Student: The target is a response regulator receiver protein from Geodermatophilaceae: MITVLVADDHAFVRDSLVELFTASGDLTVVAECEDGGQVLDAARRTRPDVVLLDLAMPRVTGLQAARELLADRPESRVVVLTGSLTPALVREAREIGVVGYLLKGEDPGALPGHVRTVAAGGTAWSDAAASATAGDGRRGS

The starting binder is a nanobody: QLQLVESGGGLVQAGGSMRLSCAASRNISWYVVGWHRQAPGKQRELVAKILLVATDYADSVKGRFTISRDNTKNTVYLQMNSLKVEDTAVYYCAAFDFESLEYYWGQGTQVTVSS

Where do they meet?

Tutor: The site includes a helical stretch from target Phe12 to Ala23 and a patch around Leu81, the Lys104 to Glu106 loop, Pro108 and Leu111. The binder's CDR2 lies along the helix, CDR1 reaches the patch, and CDR3 touches target His10, Val13, Gly83 and Lys104. Numbering is sequential along each chain, with no antibody scheme. Every structure and binding effect here comes from computation rather than experiment.

Student: Is the binder expected to keep, gain or lose binding with tryptophan 30 to glutamine, in CDR1?

Tutor: It is likely to lose a great deal against its parent, the best design so far. Trp30 rests against target Leu81, Lys104, Gly105, Pro108 and Leu111, and hydrogen bonds to the backbone of Lys104 and Glu106. With glutamine, no reliable complex emerges. Glutamine can form hydrogen bonds too, so the broad aromatic surface is probably what is missed.

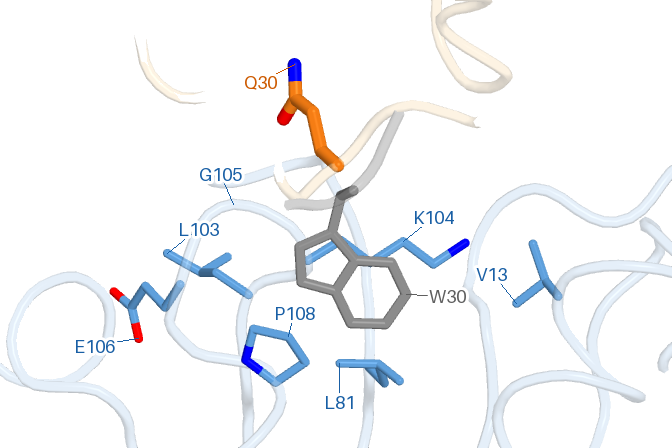
Tryptophan 30 (gray) to glutamine (orange), laid onto the parent's pose, with target residues including Leu81, Lys104 and Pro108 in blue. Only one of the repeated predictions is pictured each time, with dashes for its possible hydrogen bonds; a bond that most other predictions lack is treated as absent in the text.

Student: Would leucine 52 to valine, in CDR2, hurt how the binder sticks?

Tutor: No, it likely has no real effect, and the parent stays. Both side chains touch target Ser16 and Pro108, so a shorter branched hydrocarbon seems adequate.

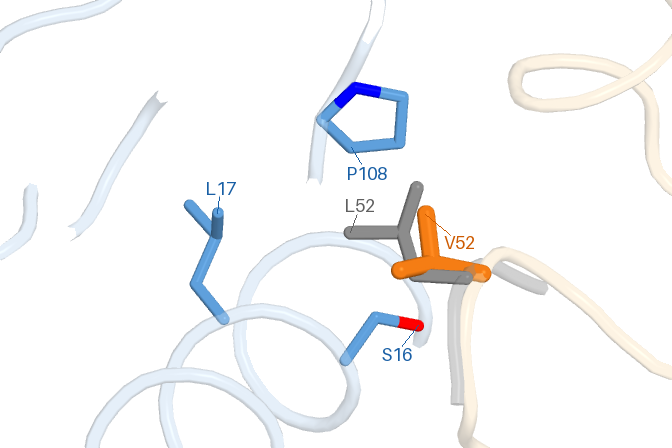
Leucine 52 to valine, beside target Ser16, Leu17 and Pro108.

Student: What happens to affinity with tryptophan 30 to glutamate plus valine 53 to tryptophan, in CDR2?

Tutor: Predicted affinity falls sharply, and the binder cannot be placed with confidence. Glutamate brings a charge to Trp30's largely nonpolar patch, while tryptophan adds bulk where Val53 meets target Glu19 and Leu20. Either could contribute.

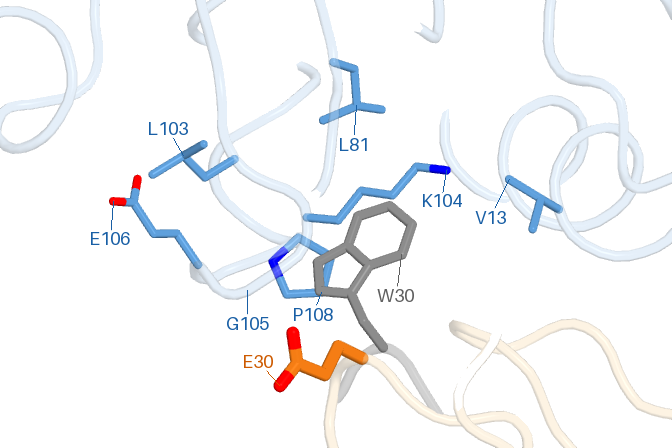
Tryptophan 30 to glutamate, laid onto the parent's pose near target Leu81, Lys104 and Pro108.

Student: Is the variant with valine 53 to histidine and alanine 54 to asparagine, both in CDR2, stronger than the parent?

Tutor: No, it is predicted to be equivalent and is not kept. His53 only grazes target Glu19 and leaves Leu20. Asn54 retains alanine's contacts with target Phe12 and Ser16, adds Asp15 and Glu19, and hydrogen bonds to Ser16. A loss and a gain may be cancelling.

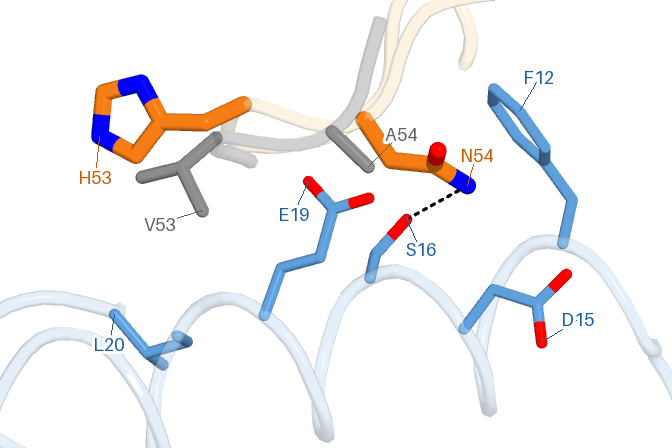
Valine 53 to histidine and alanine 54 to asparagine, with target Phe12, Asp15, Ser16, Glu19 and Leu20.

Student: Should leucine 52 to alanine keep, gain or lose binding?

Tutor: It is likely to lose heavily, with no dependable bound arrangement. Alanine's methyl group is probably too small to fill the space between target Ser16 and Pro108, which valine still manages.

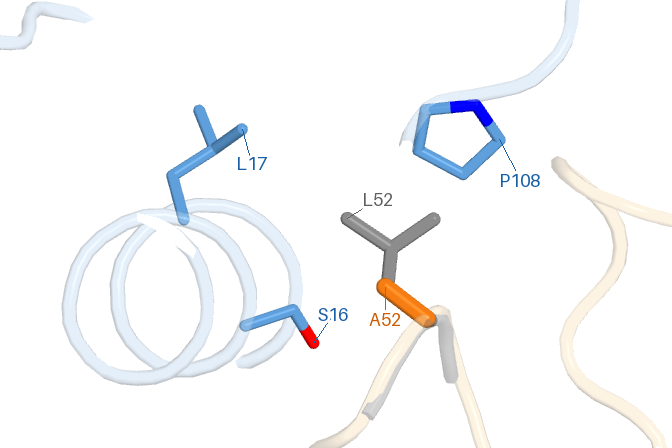
Leucine 52 to alanine, beside target Ser16, Leu17 and Pro108.

Student: Would valine 53 to tyrosine hurt binding?

Tutor: No, little change is expected, so valine stays. Tyrosine keeps target Glu19 and Leu20 and extends to Ala23. There is evidently room for a ring, but touching more of the target does not guarantee a benefit.

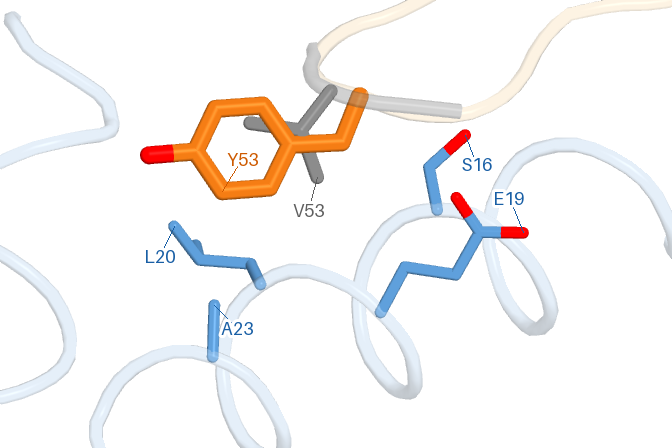
Valine 53 to tyrosine, with target Glu19, Leu20 and Ala23.

Student: What does alanine 54 to leucine do to affinity?

Tutor: Computed affinity rises, and this variant becomes the parent. Alanine touches target Phe12 and Ser16, and leucine also reaches Asp15 and Glu19. It plausibly covers the helix face better, lying against the aromatic ring and the carbon portions of the acidic side chains.

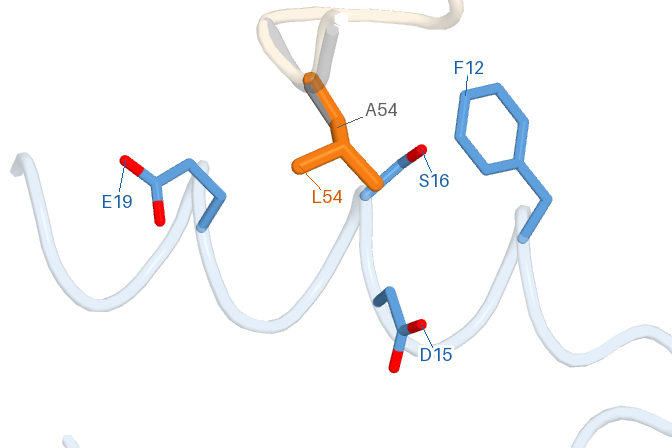
Alanine 54 to leucine, with target Phe12, Asp15, Ser16 and Glu19.

Student: Does leucine 51 to tyrosine, in CDR2, make a stronger binder than this parent?

Tutor: No, it is predicted to be weaker. Tyrosine still meets target Phe12, Val13 and Ser16, and binder Phe98 gains contact with Phe12, but the hydrogen bond from position 51's backbone to Ser16 disappears. The larger ring may nudge the loop out of place.

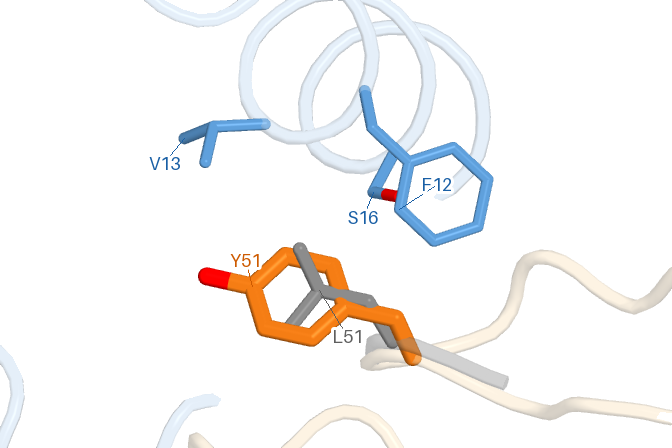
Leucine 51 to tyrosine, with target Phe12, Val13 and Ser16.

Student: Is binding kept, gained or lost with asparagine 27 to phenylalanine, in CDR1, and phenylalanine 98 to tryptophan, in CDR3?

Tutor: A large loss is likely, and the complex is too uncertain to read. In the parent, Asn27 just brushes target Gly105, while Phe98 sits against His10 and Val13. Tryptophan might crowd that spot, but neither mutation is tried alone.

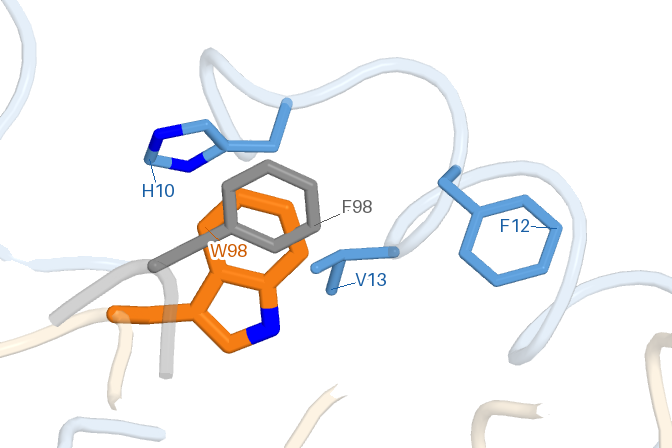
Phenylalanine 98 to tryptophan, with target His10, Phe12 and Val13.

Student: Would tryptophan 30 to phenylalanine together with leucine 51 to serine hurt?

Tutor: Yes, it is predicted to hurt badly, leaving no trustworthy pose. Phenylalanine is aromatic but lacks tryptophan's reach and its ring NH, a hydrogen bond donor. Serine removes most of the hydrocarbon facing target Phe12 and Val13. Their effects cannot be separated here.

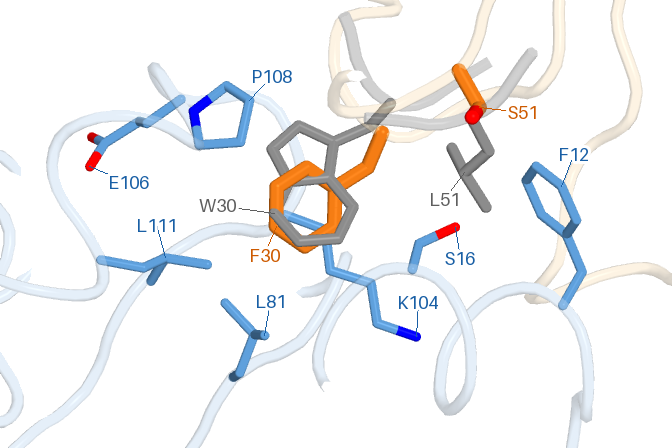
Tryptophan 30 to phenylalanine and leucine 51 to serine, with target Phe12, Ser16, Leu81, Lys104 and Pro108.

Student: What happens to affinity with valine 53 to histidine alone?

Tutor: Modelled affinity falls. Histidine gives up target Leu20 and scarcely reaches Glu19, and binder Leu52 loses a contact that it makes with target Leu17 in this parent. The polar ring seems a poor fit, which supports the idea that Asn54 compensates for it in the earlier pair.

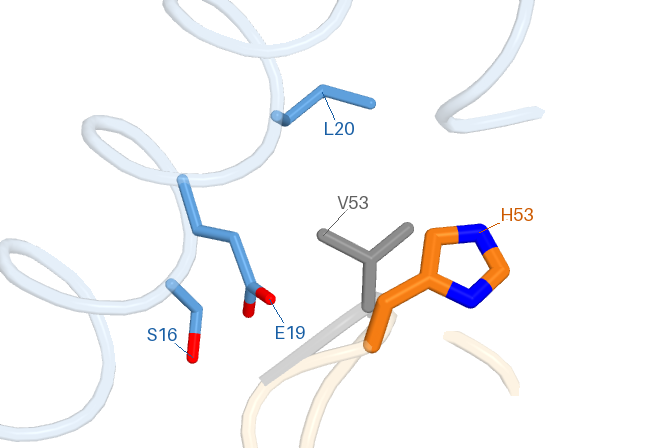
Valine 53 to histidine, with target Ser16, Glu19 and Leu20.

Student: Should I expect tryptophan 30 to threonine with leucine 54 to arginine to keep, gain or lose binding?

Tutor: Expect a severe loss, without a credible bound structure. Threonine is probably too small to span the patch from target Leu81 to Pro108. Arginine could in principle pair with target Asp15 or Glu19, both touched by Leu54, but its own effect is unknown.

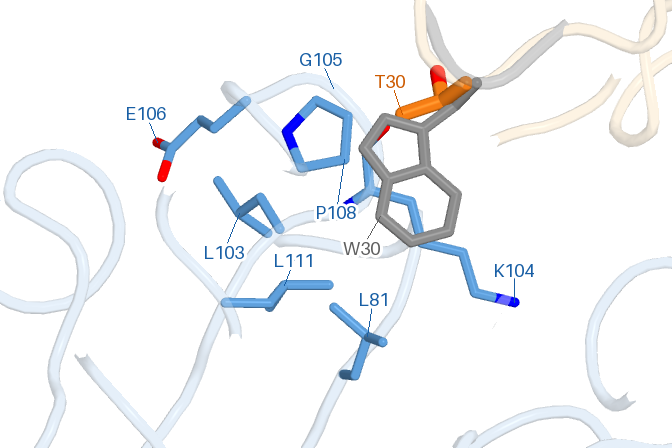
Tryptophan 30 to threonine, laid onto the parent's pose near target Leu81, Lys104, Pro108 and Leu111.

Student: Would valine 53 to isoleucine hurt?

Tutor: No, it is predicted to help, and Ile53 joins Leu54 in the parent. It touches target Glu19 and Leu20 just as valine does, so the contacts alone do not explain the gain. Its extra carbon may fit more snugly against Leu20.

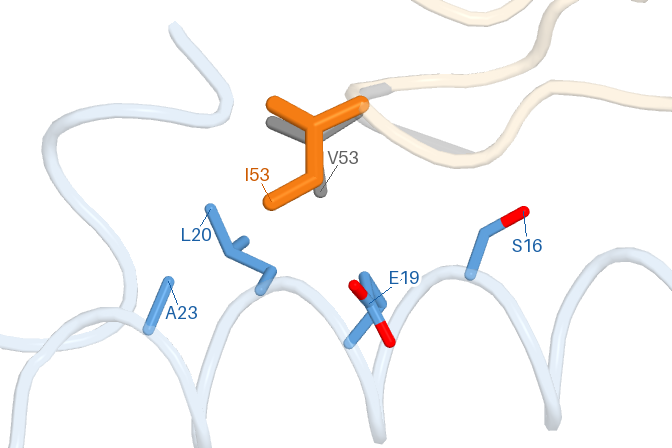
Valine 53 to isoleucine, with target Ser16, Glu19, Leu20 and Ala23.

Student: How does affinity respond to leucine 51 to arginine?

Tutor: Predicted affinity falls steeply. Arginine keeps target Phe12 and Ser16, hydrogen bonds to Ser16 and forms a salt bridge with Glu19, but abandons Val13. Binder Asn27 and Ser29 gain hydrogen bonds to the backbone of target Gly105, while binder Ser29, Lys49 and Ile53 lose target Pro108, Phe12 and Glu19, respectively. The new polar bonds apparently cannot repay the disrupted packing.

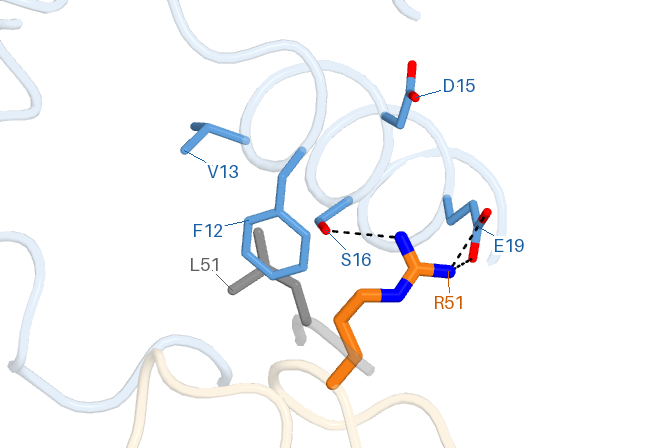
Leucine 51 to arginine, with target Phe12, Val13, Ser16 and Glu19.

Student: Is the variant with valine 32 to alanine, in CDR1, and leucine 52 to phenylalanine stronger than the parent?

Tutor: Yes, it is computed to be stronger, and both mutations carry forward. Position 32 still touches target Phe12, and position 52 still touches Ser16, Leu17 and Pro108. The ring may fill that space more fully, or alanine may ease the fit around Phe12, but unchanged partners cannot tell us which matters.

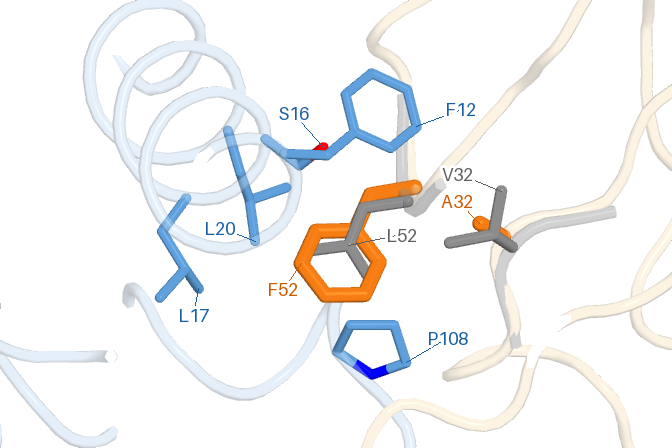
Valine 32 to alanine and leucine 52 to phenylalanine, with target Phe12, Ser16, Leu17 and Pro108.

Student: Is tryptophan 30 to glutamate with leucine 51 to isoleucine expected to keep, gain or lose binding?

Tutor: It is likely to lose a lot, and its placement is unreliable. Glutamate again replaces the ring lying on target Leu81, Pro108 and Leu111. Isoleucine branches closer to the backbone than leucine and may sit differently against target Phe12 and Val13, though its share is unclear.

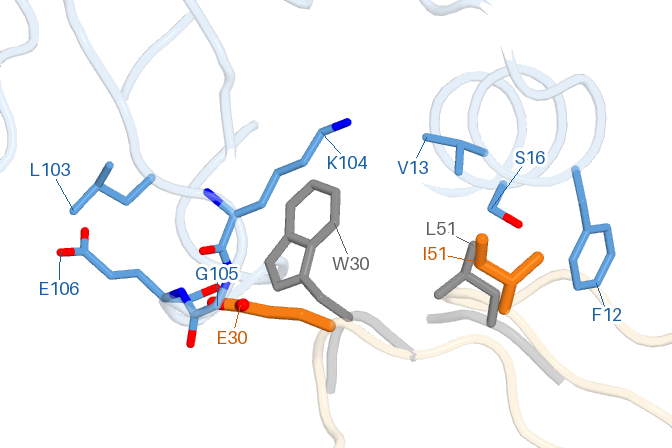
Tryptophan 30 to glutamate and leucine 51 to isoleucine, laid onto the parent's pose near target Phe12, Val13, Lys104 and Glu106.

Student: Would leucine 51 to valine hurt?

Tutor: Yes, it is predicted to hurt greatly, with no convincing complex. Valine is hydrophobic too, but shorter, and may fail to reach across target Phe12, Val13 and Ser16. Since tyrosine and arginine also do worse, leucine's shape seems to matter as well as its chemistry.

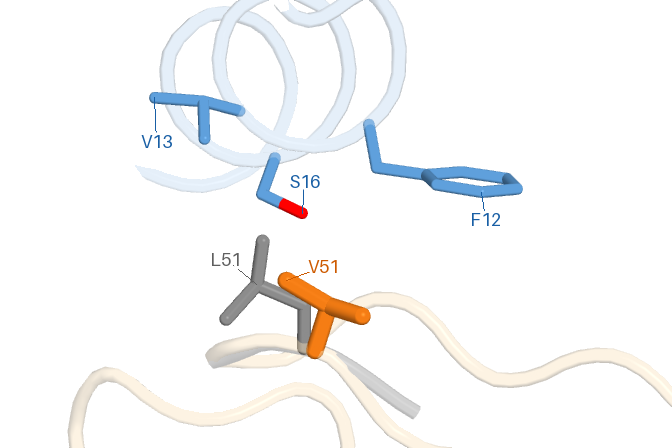
Leucine 51 to valine, with target Phe12, Val13 and Ser16.

Student: Which design is best overall?

Tutor: The one combining valine 32 to alanine, leucine 52 to phenylalanine, valine 53 to isoleucine and alanine 54 to leucine. It is predicted to bind far better than the start, with a confidently modelled interface.

Its sequence is: QLQLVESGGGLVQAGGSMRLSCAASRNISWYAVGWHRQAPGKQRELVAKILFILTDYADSVKGRFTISRDNTKNTVYLQMNSLKVEDTAVYYCAAFDFESLEYYWGQGTQVTVSS

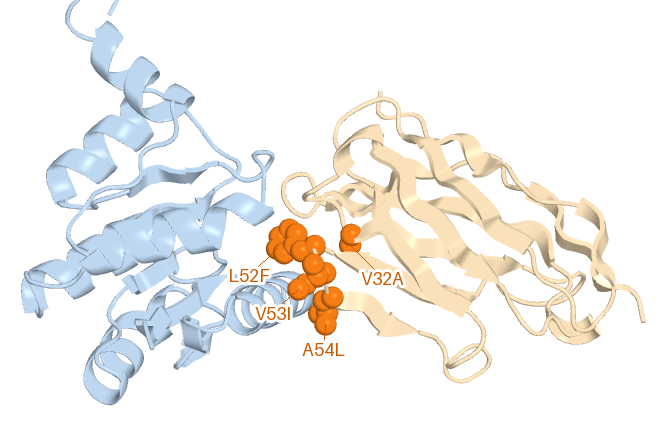
The final complex, with the target pale blue, the binder pale orange and the side chains that differ from the start as orange spheres.

Student: What does this target want from a binder?

Tutor: The predictions favor closely fitted hydrophobic packing around binder Trp30 and Leu51. Trp30 covers the target's Leu81 and Pro108 patch and hydrogen bonds to the Glu106 backbone. Every variant replacing it fares far worse, although only glutamine is tried alone. Leu51 fits against target Phe12 and Val13, where shorter, aromatic and charged replacements all do worse.

The rest of CDR2 appears to offer room for improvement. Position 52 seems to need a nonpolar side chain at least as large as valine, with phenylalanine favored when paired with Ala32. Position 53 prefers isoleucine beside target Leu20, and position 54 prefers leucine to alanine along the helix. In CDR3, Phe98 lies against target His10, Phe12 and Val13, and Glu99 forms a salt bridge with target Lys104 while sitting near the like-charged Asp54, but neither binder residue's contribution is isolated.

The predictions argue against alanine at 52, histidine at 53, and giving up fitted packing at 51 for a salt bridge.